Scientist: Which surface does this antibody cover on its target, acetate-CoA ligase from Neisseria shayeganii?

The target sequence is MIKVHKDGQYLIVHESTEQGHAKLGWNVVERDLPDEAEAMPLDPHKLGTAALKAELAARQIEVPEGAKKADLVALLEAALAAEGGGHD

The starting variable domains are VH: QVQLKESGPGLVAPSQSLSITCTVSGFSLTNYGVNWVRQPPEKGLEWLGMIWDDGSTEYNSALKSRLSITKDNSKSQVFLKMNSLQTDDTARYYCAMNPYGSNMVYWGQGTLVTVSA VL: NIMMTQSPSSLAVSAGEKVTMSCKSSQSLVRDYYKRNYLAWYQQKPGQSPKLLIYWAKNRYSGVPDRFTGSGSGTDFTLTINSVQTEDLAVYYCHQDKEGPTFGGGTKLEIK

A model of the two together, with the target as the first chain:
Amino acid sequence: MIKVHKDGQYLIVHESTEQGHAKLGWNVVERDLPDEAEAMPLDPHKLGTAALKAELAARQIEVPEGAKKADLVALLEAALAAEGGGHD
Amino acid sequence: QVQLKESGPGLVAPSQSLSITCTVSGFSLTNYGVNWVRQPPEKGLEWLGMIWDDGSTEYNSALKSRLSITKDNSKSQVFLKMNSLQTDDTARYYCAMNPYGSNMVYWGQGTLVTVSA
Amino acid sequence: NIMMTQSPSSLAVSAGEKVTMSCKSSQSLVRDYYKRNYLAWYQQKPGQSPKLLIYWAKNRYSGVPDRFTGSGSGTDFTLTINSVQTEDLAVYYCHQDKEGPTFGGGTKLEIK
Repeated sequence: MIKVHKDGQYLIVHESTEQGHAKLGWNVVERDLPDEAEAMPLDPHKLGTAALKAELAARQIEVPEGAKKADLVALLEAALAAEGGGHD
Repeated sequence: QVQLKESGPGLVAPSQSLSITCTVSGFSLTNYGVNWVRQPPEKGLEWLGMIWDDGSTEYNSALKSRLSITKDNSKSQVFLKMNSLQTDDTARYYCAMNPYGSNMVYWGQGTLVTVSA
Repeated sequence: NIMMTQSPSSLAVSAGEKVTMSCKSSQSLVRDYYKRNYLAWYQQKPGQSPKLLIYWAKNRYSGVPDRFTGSGSGTDFTLTINSVQTEDLAVYYCHQDKEGPTFGGGTKLEIK
């Protein structure tokens, strides 16, 4: 399963549908999700570096050179605030 | 299906080292972290540490000097090493994960390790 | 480290009764940005691995019956079981994952 994002919305879809979703403007934020994955609301403090970079890239946010994990967390938090919060 | 399975030595002598392997399936270690938790018989849960998707580690500060967590992404294996075992290190050792790295949703069955002369 | 203190250490009730149990942290479990309390509750039935019940203090995980209610904020948290069932026999652990994750000592629930 892959997780895709568009305009503050998330879907978990089969990887075979990736091209179809991309044509509709969805960006992949996470790969190799379990088939039975249950999405919890996003929390930047609980993401690994790869997931943080994927979420930022899906939002077209550039990562500064030399950015540490804390910098990635802060960038994603600001982006989520602009989108109306984390859906908790 | 997400699955985790611990494999360990069963019995270890005091002062020796413990090595436990967590074999995972249904997810990639390049995307998700794995936690280690132990439980002594008839006692509570103790978080030991974790390894993140990028290979960075965090440890329980009380145990940090004795712990090492590593992984092999291509084999889908996470390794726990603990040095200088004592009898009070006798416990069931679990590996656990959550796809979002926050709470431990998927747990192995645990493997019992007995430290005895 | 953030210390987690659970009380009582054990209790016994009849099926259908209401149960409350307490978890207290030595520091606030809130992060300013989200106002989330990084407190979870786990259930461990005899011979089983722990199972997530509640995340972020009051959110039931998928498949958890609505008789389980988490409440509290900051440093004081409560797990409530409104009408205890016989299958609720377990040890209940609180867990913080704000900084250096730590478990509470557990509350053992027995059914009379």

Colleague: Mainly the stretch from Glu30 to Ala50, plus residues near the C-terminus. H: and L: mark the antibody's heavy and light chains, each numbered sequentially, and unprefixed residues are the target's. All structures and outcomes here are computed and may not reflect real binding.

Scientist: In CDR-H3, H:Tyr100 grazes Met40 and its surroundings, and H:Ser102 grazes Lys46. In CDR-L1, L:Arg36 salt-bridges Asp43. Would H:Tyr100Arg/H:Ser102Pro/L:Arg36Lys help or hurt?

Colleague: Neither, really, as predicted. The binder shifts, H:Arg100 hydrogen-bonds to the Ile12 and Met40 backbones, and H:Pro102 meets Lys46, but L:Lys36 holds nothing. Gains and losses may cancel.

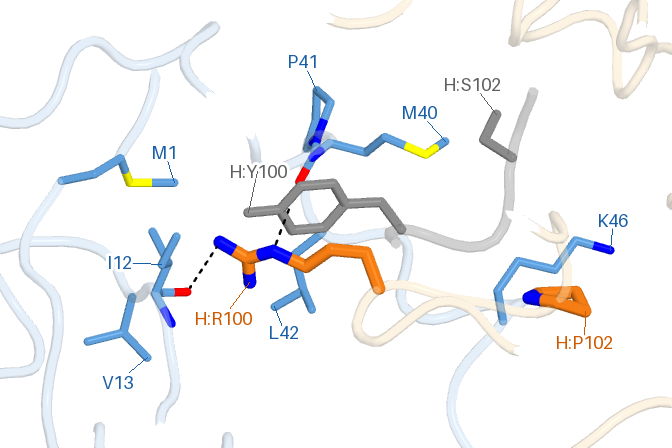
H:Tyr100Arg/H:Ser102Pro near Ile12, Met40 and Lys46, with old side chains gray, new ones orange and target residues blue. In every panel, a dashed line is a polar contact in that particular model; the text goes by what most predictions agree on, which may be fewer bonds.

Scientist: Does H:Ser102Pro/L:Arg36Lys alone, changing those same Lys46 and Asp43 contacts, make the binder less effective?

Colleague: No, it is predicted to be about equally effective, though its placement is too uncertain to interpret.

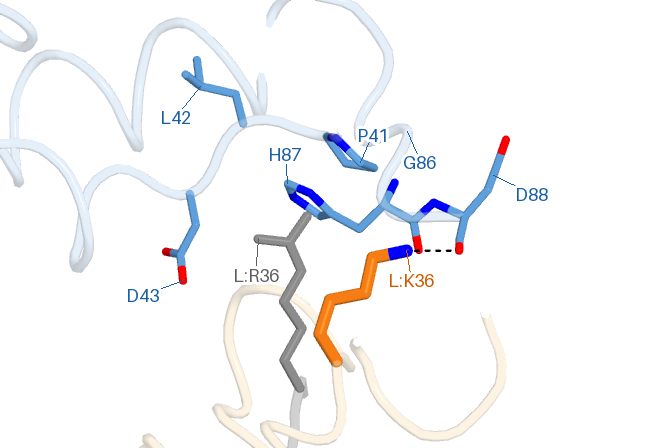
L:Arg36Lys near Leu42, Asp43 and Asp88.

Scientist: H:Trp52, in CDR-H2, lies against Lys46, Leu47 and Gly48. Is H:Trp52Ser/L:Arg36Tyr, which also replaces Asp43's partner, a gain in affinity?

Colleague: No, predicted affinity falls, with no dependable structure. Serine may be too small to cover that loop, but either substitution could be responsible.

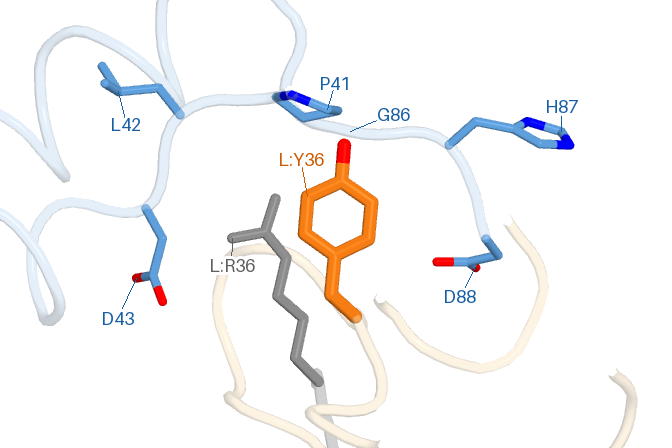
L:Arg36Tyr near Leu42, Asp43 and Asp88.

Scientist: H:Tyr32 hydrogen-bonds to Glu30, and L:Tyr38 to Asp43. Does H:Tyr32Leu/L:Tyr38Phe outperform the baseline, our best design so far?

Colleague: No, it is predicted to underperform. The geometry is unclear, but both substitutions remove hydroxyls suited to acidic partners.

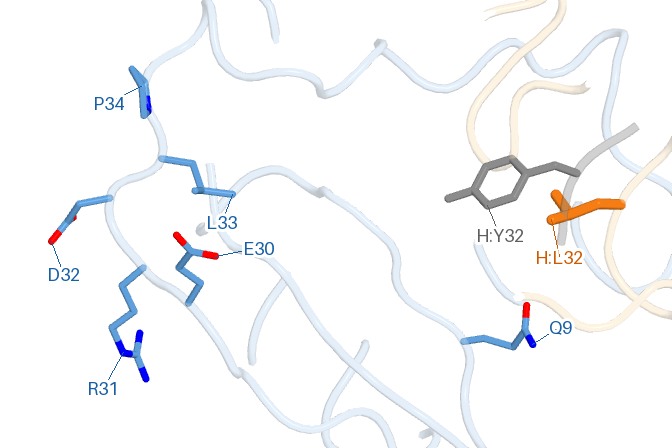
H:Tyr32Leu near Glu30 and Leu33.

Scientist: H:Asn31 brushes Arg31 and Asp32. Would H:Asn31Asp/H:Trp52Phe, with a smaller ring at the Lys46 loop, help or hurt?

Colleague: Hurt, in the prediction, with no reliable placement. Repulsion between H:Asp31 and nearby target acids is one possibility.

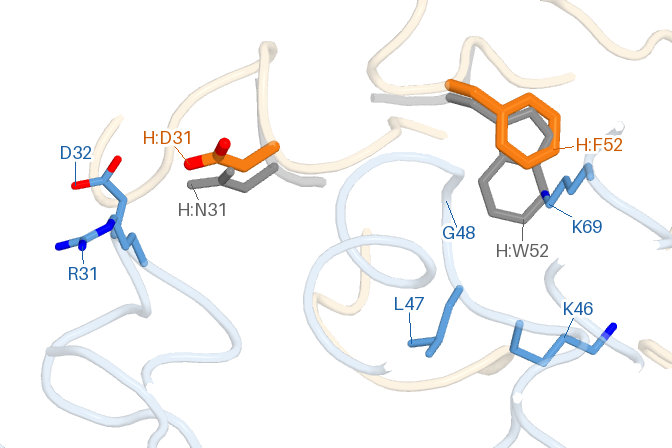
H:Asn31Asp/H:Trp52Phe overlaid on the earlier pose, near Asp32 and Lys46.

Scientist: H:Asp53 bonds to the Thr49 and Ala50 backbones, and framework L:Tyr55 touches Met40. Does H:Asn31Phe/H:Asp53Asn/L:Tyr55Ile weaken binding?

Colleague: Yes, predicted binding is weaker, and the arrangement is uncertain. An acid suits the exposed backbone amides where a helix begins, so neutralizing H:Asp53 may contribute.

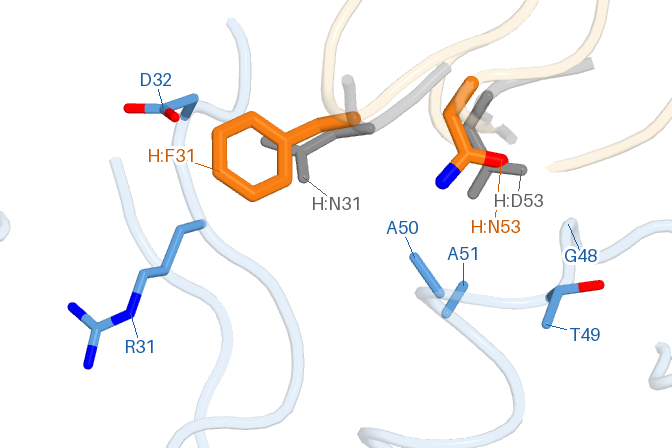
H:Asn31Phe/H:Asp53Asn overlaid on the earlier pose, near Asp32, Thr49 and Ala50.

Scientist: H:Val105 has no lasting contact, L:Tyr33 bonds to the Glu77 and Ala81 backbones, and L:Arg36 pairs with Asp43. Does H:Val105Gln/L:Tyr33Lys/L:Arg36Thr raise affinity?

Colleague: No, predicted affinity is about unchanged. L:Lys33 salt-bridges Glu77, while H:Gln105 and L:Thr36 stay unengaged. The original salt bridge seems replaceable.

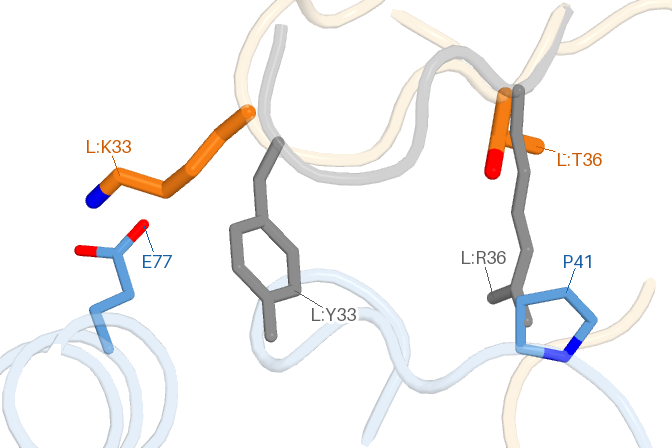
L:Tyr33Lys/L:Arg36Thr near Glu77 and Pro41, with the old binder overlaid on the new pose.

Scientist: L:Tyr34 rests on Pro44 and Glu77, and H:Trp52 on the Lys46 loop. Does H:Trp52Phe/L:Tyr34Asn outperform the baseline?

Colleague: Yes, it is predicted to, and it becomes the baseline. H:Phe52 still covers the loop, while L:Asn34 lets go. The binder shifts, and H:Asp53 and H:Asp54 gain bonds to the Gly48 and Thr49 backbones. Smaller side chains may permit better seating. This also casts suspicion on H:Asn31Asp in the earlier pairing.

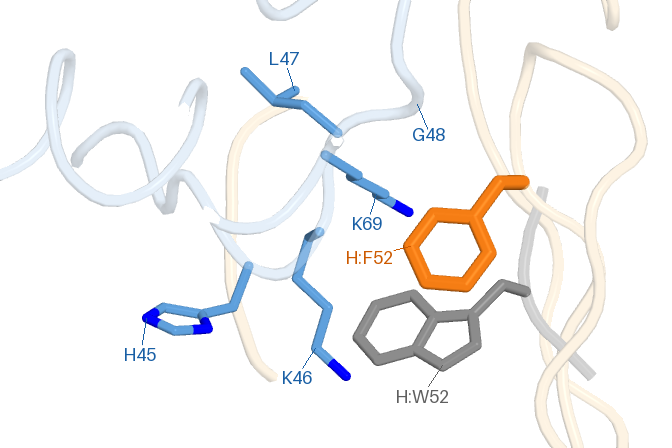
H:Trp52Phe beside Lys46, Leu47 and Gly48.

Scientist: H:Met104, L:Asn34 and L:Lys58 make no steady contacts. Would H:Met104Phe/L:Asn34Tyr/L:Lys58Ser help or hurt?

Colleague: Hurt greatly, as predicted, with no trustworthy structure to explain it. Restoring the tyrosine may undo the new seating, or the others may disturb the antibody's loops.

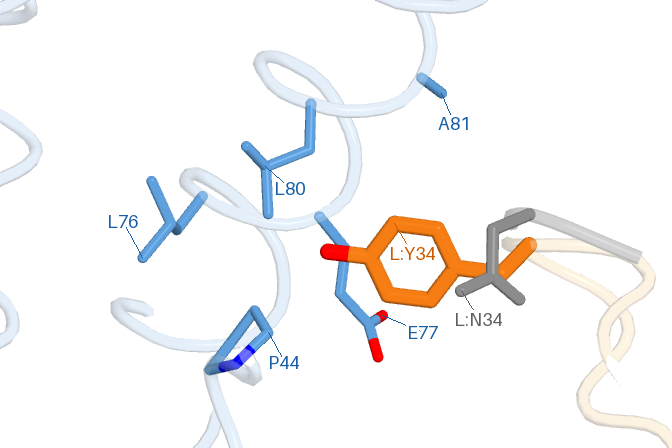
L:Asn34Tyr overlaid on the earlier pose, near Pro44 and Glu77.

Scientist: H:Tyr100 now skims Met40 through Asp43, and L:Tyr55 covers Met40 and Pro41. Does H:Tyr100Arg/L:Tyr55Phe make the binder less effective?

Colleague: No, far more effective in the prediction, so both carry forward. In a shifted pose, H:Arg100 salt-bridges Glu30, touches Leu47 and bonds backbone to backbone with Asp43, while H:Asp54 pairs with Lys69. L:Phe55 keeps its nonpolar contacts. Arginine plausibly suits this acidic target, but its earlier variant only tied, so context seems to matter.

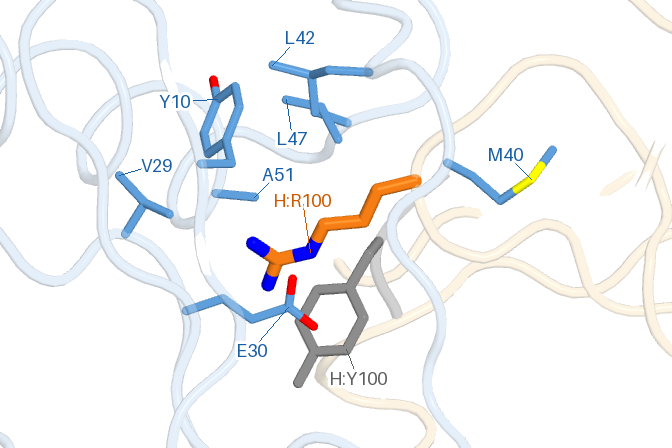
H:Tyr100Arg near Glu30, Met40 and Leu47.

Scientist: H:Asp53 bonds to the Gly48 backbone, H:Ser102 bonds to Asp43, and L:Asp32 is unengaged. Does H:Asp53Glu/H:Ser102Leu/L:Asp32Ser improve affinity?

Colleague: Yes, predicted affinity improves, making this the baseline. The longer H:Glu53 reaches the backbones of both Gly48 and Ala51, H:Leu102 settles on Met40 and Pro41, and L:Ser32 stays free. The Glu30 and Lys69 salt bridges vanish, so backbone bonding and nonpolar fit may matter more.

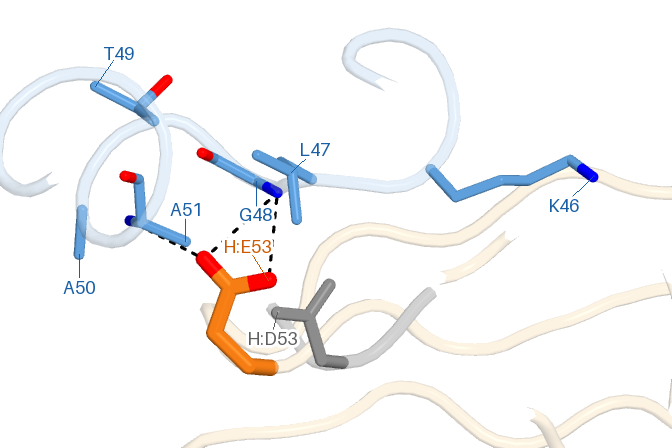
H:Asp53Glu near Gly48, Thr49 and Ala51.

Scientist: H:Asp54 bonds to the Thr49 backbone, and L:Tyr61 contacts Glu36 and Met40. Does H:Asp54Tyr/L:Tyr61Phe beat the baseline?

Colleague: No, it is predicted to fall far short. The binder moves, H:Tyr54 merely leans on Ala50, and L:Phe61 keeps only Met40. Losing the acid at the helix start is a plausible cause, though not isolated.

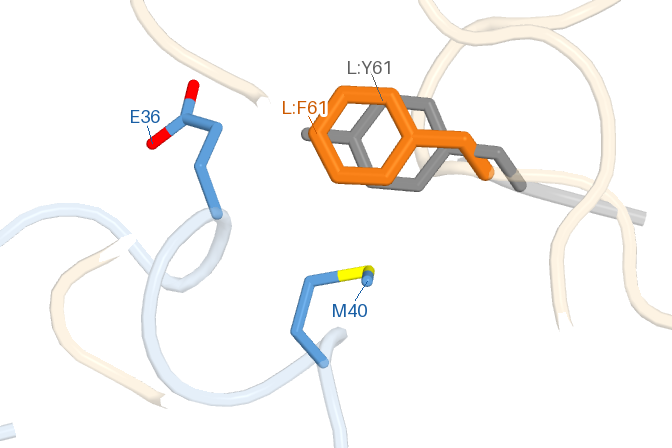
L:Tyr61Phe near Glu36 and Met40.

Scientist: H:Asn98 grazes Met40, H:Leu102 covers Met40 and Pro41, and L:Tyr33 touches Glu77. Would H:Asn98Met/H:Leu102Trp/L:Tyr33His help or hurt?

Colleague: The prediction is that it hurts badly. No clear placement emerges, so crowding around Met40 is only a guess.

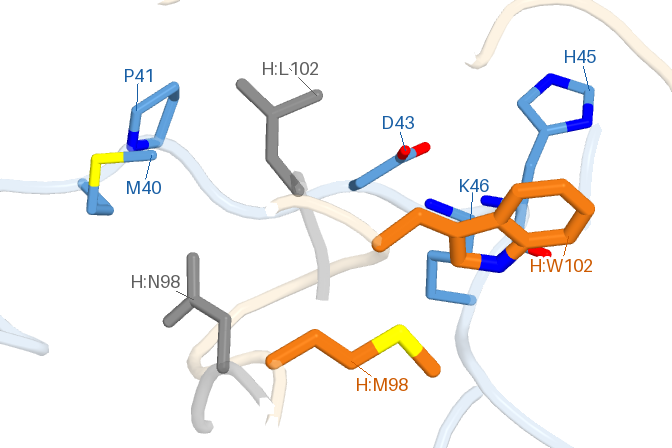
H:Asn98Met/H:Leu102Trp overlaid on the earlier pose, near Met40 and Pro41.

Scientist: H:Ser56 just reaches Lys69. Does H:Ser56Thr/H:Leu102Tyr, again altering the Met40 and Pro41 contact, make the binder less effective?

Colleague: Yes, predicted binding is much weaker. H:Thr56 behaves like the serine, but H:Tyr102 retains only Pro41, and neighboring H:Gly101 loses its backbone bond to Lys46. The ring probably fits poorly.

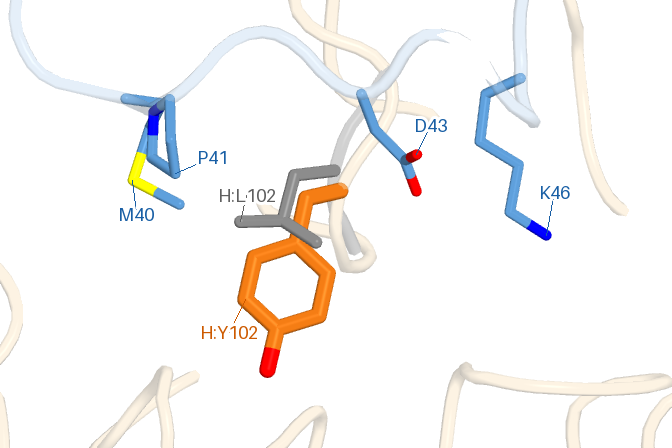
H:Leu102Tyr near Met40, Pro41 and Lys46.

Scientist: In CDR-H1, H:Gly26 and H:Phe27 both brush Asp32. Is H:Gly26Asp/H:Phe27Ile a gain in affinity?

Colleague: No, predicted affinity stays about level. Neither new residue engages the target, suggesting this edge contributes little.

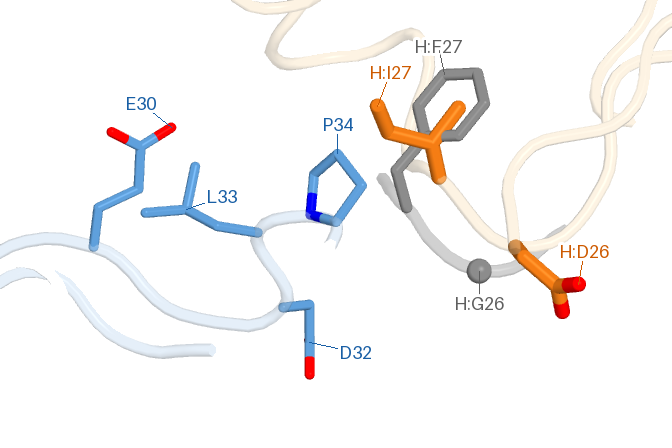
H:Gly26Asp/H:Phe27Ile near Asp32, Leu33 and Pro34.

Scientist: H:Pro99 sits against Pro34 and Ala37. Does H:Gly26Asp/H:Pro99Val outperform the baseline?

Colleague: No, it is predicted to do far worse. H:Asp26 remains free, H:Val99 loses Pro34, and the shifted binder drops H:Glu53's bond to Ala51. Since H:Gly26Asp was just tolerated, losing proline's rigid ring is the likelier cause.

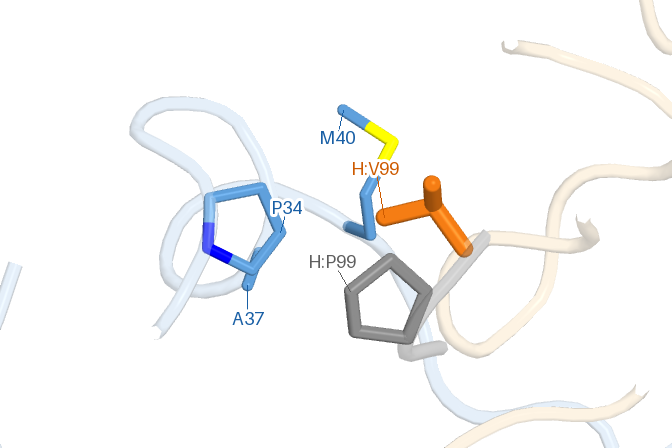
H:Pro99Val near Pro34, Ala37 and Met40.

Scientist: H:Asn103 skims Met40 and Lys46, beside H:Leu102 on Met40 and Pro41. Would H:Leu102Trp/H:Asn103Met help or hurt?

Colleague: Hurt considerably, by prediction. H:Trp102 lies against Asp43 and Lys46 instead, H:Met103 takes Pro41, and H:Arg100 loses its bond to the Met40 backbone. Every variant with an aromatic at H:102 fares badly, suggesting excess bulk, though each carries other substitutions.

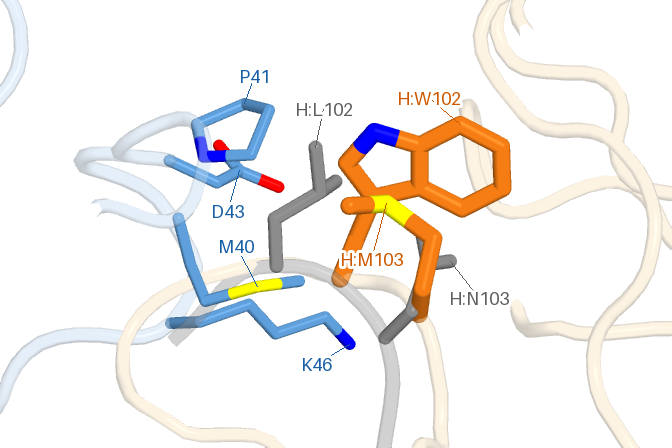
H:Leu102Trp/H:Asn103Met near Met40, Pro41, Asp43 and Lys46.

Scientist: Which design is best overall?

Colleague: The one carrying H:Trp52Phe/H:Asp53Glu/H:Tyr100Arg/H:Ser102Leu and L:Asp32Ser/L:Tyr34Asn/L:Tyr55Phe. It is predicted to bind far better than the start, with a confidently modelled interface.

Its sequences are VH: QVQLKESGPGLVAPSQSLSITCTVSGFSLTNYGVNWVRQPPEKGLEWLGMIFEDGSTEYNSALKSRLSITKDNSKSQVFLKMNSLQTDDTARYYCAMNPRGLNMVYWGQGTLVTVSA VL: NIMMTQSPSSLAVSAGEKVTMSCKSSQSLVRSYNKRNYLAWYQQKPGQSPKLLIFWAKNRYSGVPDRFTGSGSGTDFTLTINSVQTEDLAVYYCHQDKEGPTFGGGTKLEIK

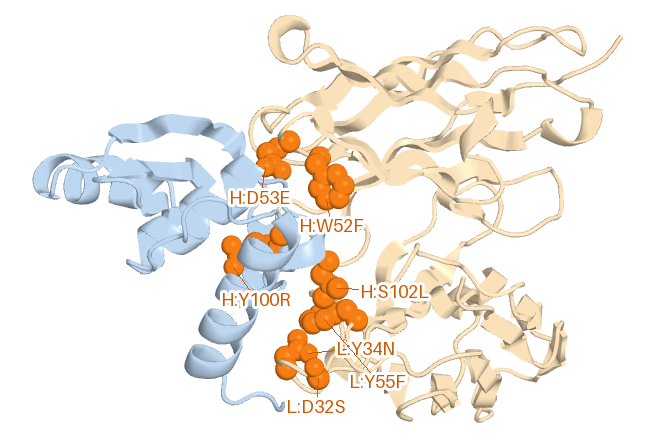
The final complex, with the target pale blue, the binder pale orange and side chains that differ from the start as orange spheres.

Scientist: So what does this target want from a binder?

Colleague: The predictions favor nonpolar cover for Met40 and Pro41, from H:Leu102 and L:Phe55, and a rigid H:Pro99 against Pro34 and Ala37. They favor an aromatic at H:52 over Lys46 to Gly48, acids at H:53 and H:54 for the backbone from Gly48 to Ala51, and a long H:Arg100 lying along Met40 and Leu42 and bonding to the backbone. L:Arg36 and the CDR-H1 edge look more forgiving.

Because the substitutions come in groups, individual credit remains an inference. Still, the predictions argue against aromatics at H:102, replacing H:Pro99, removing the CDR-H2 acids, and stripping the hydroxyls from H:Tyr32 and L:Tyr38 together.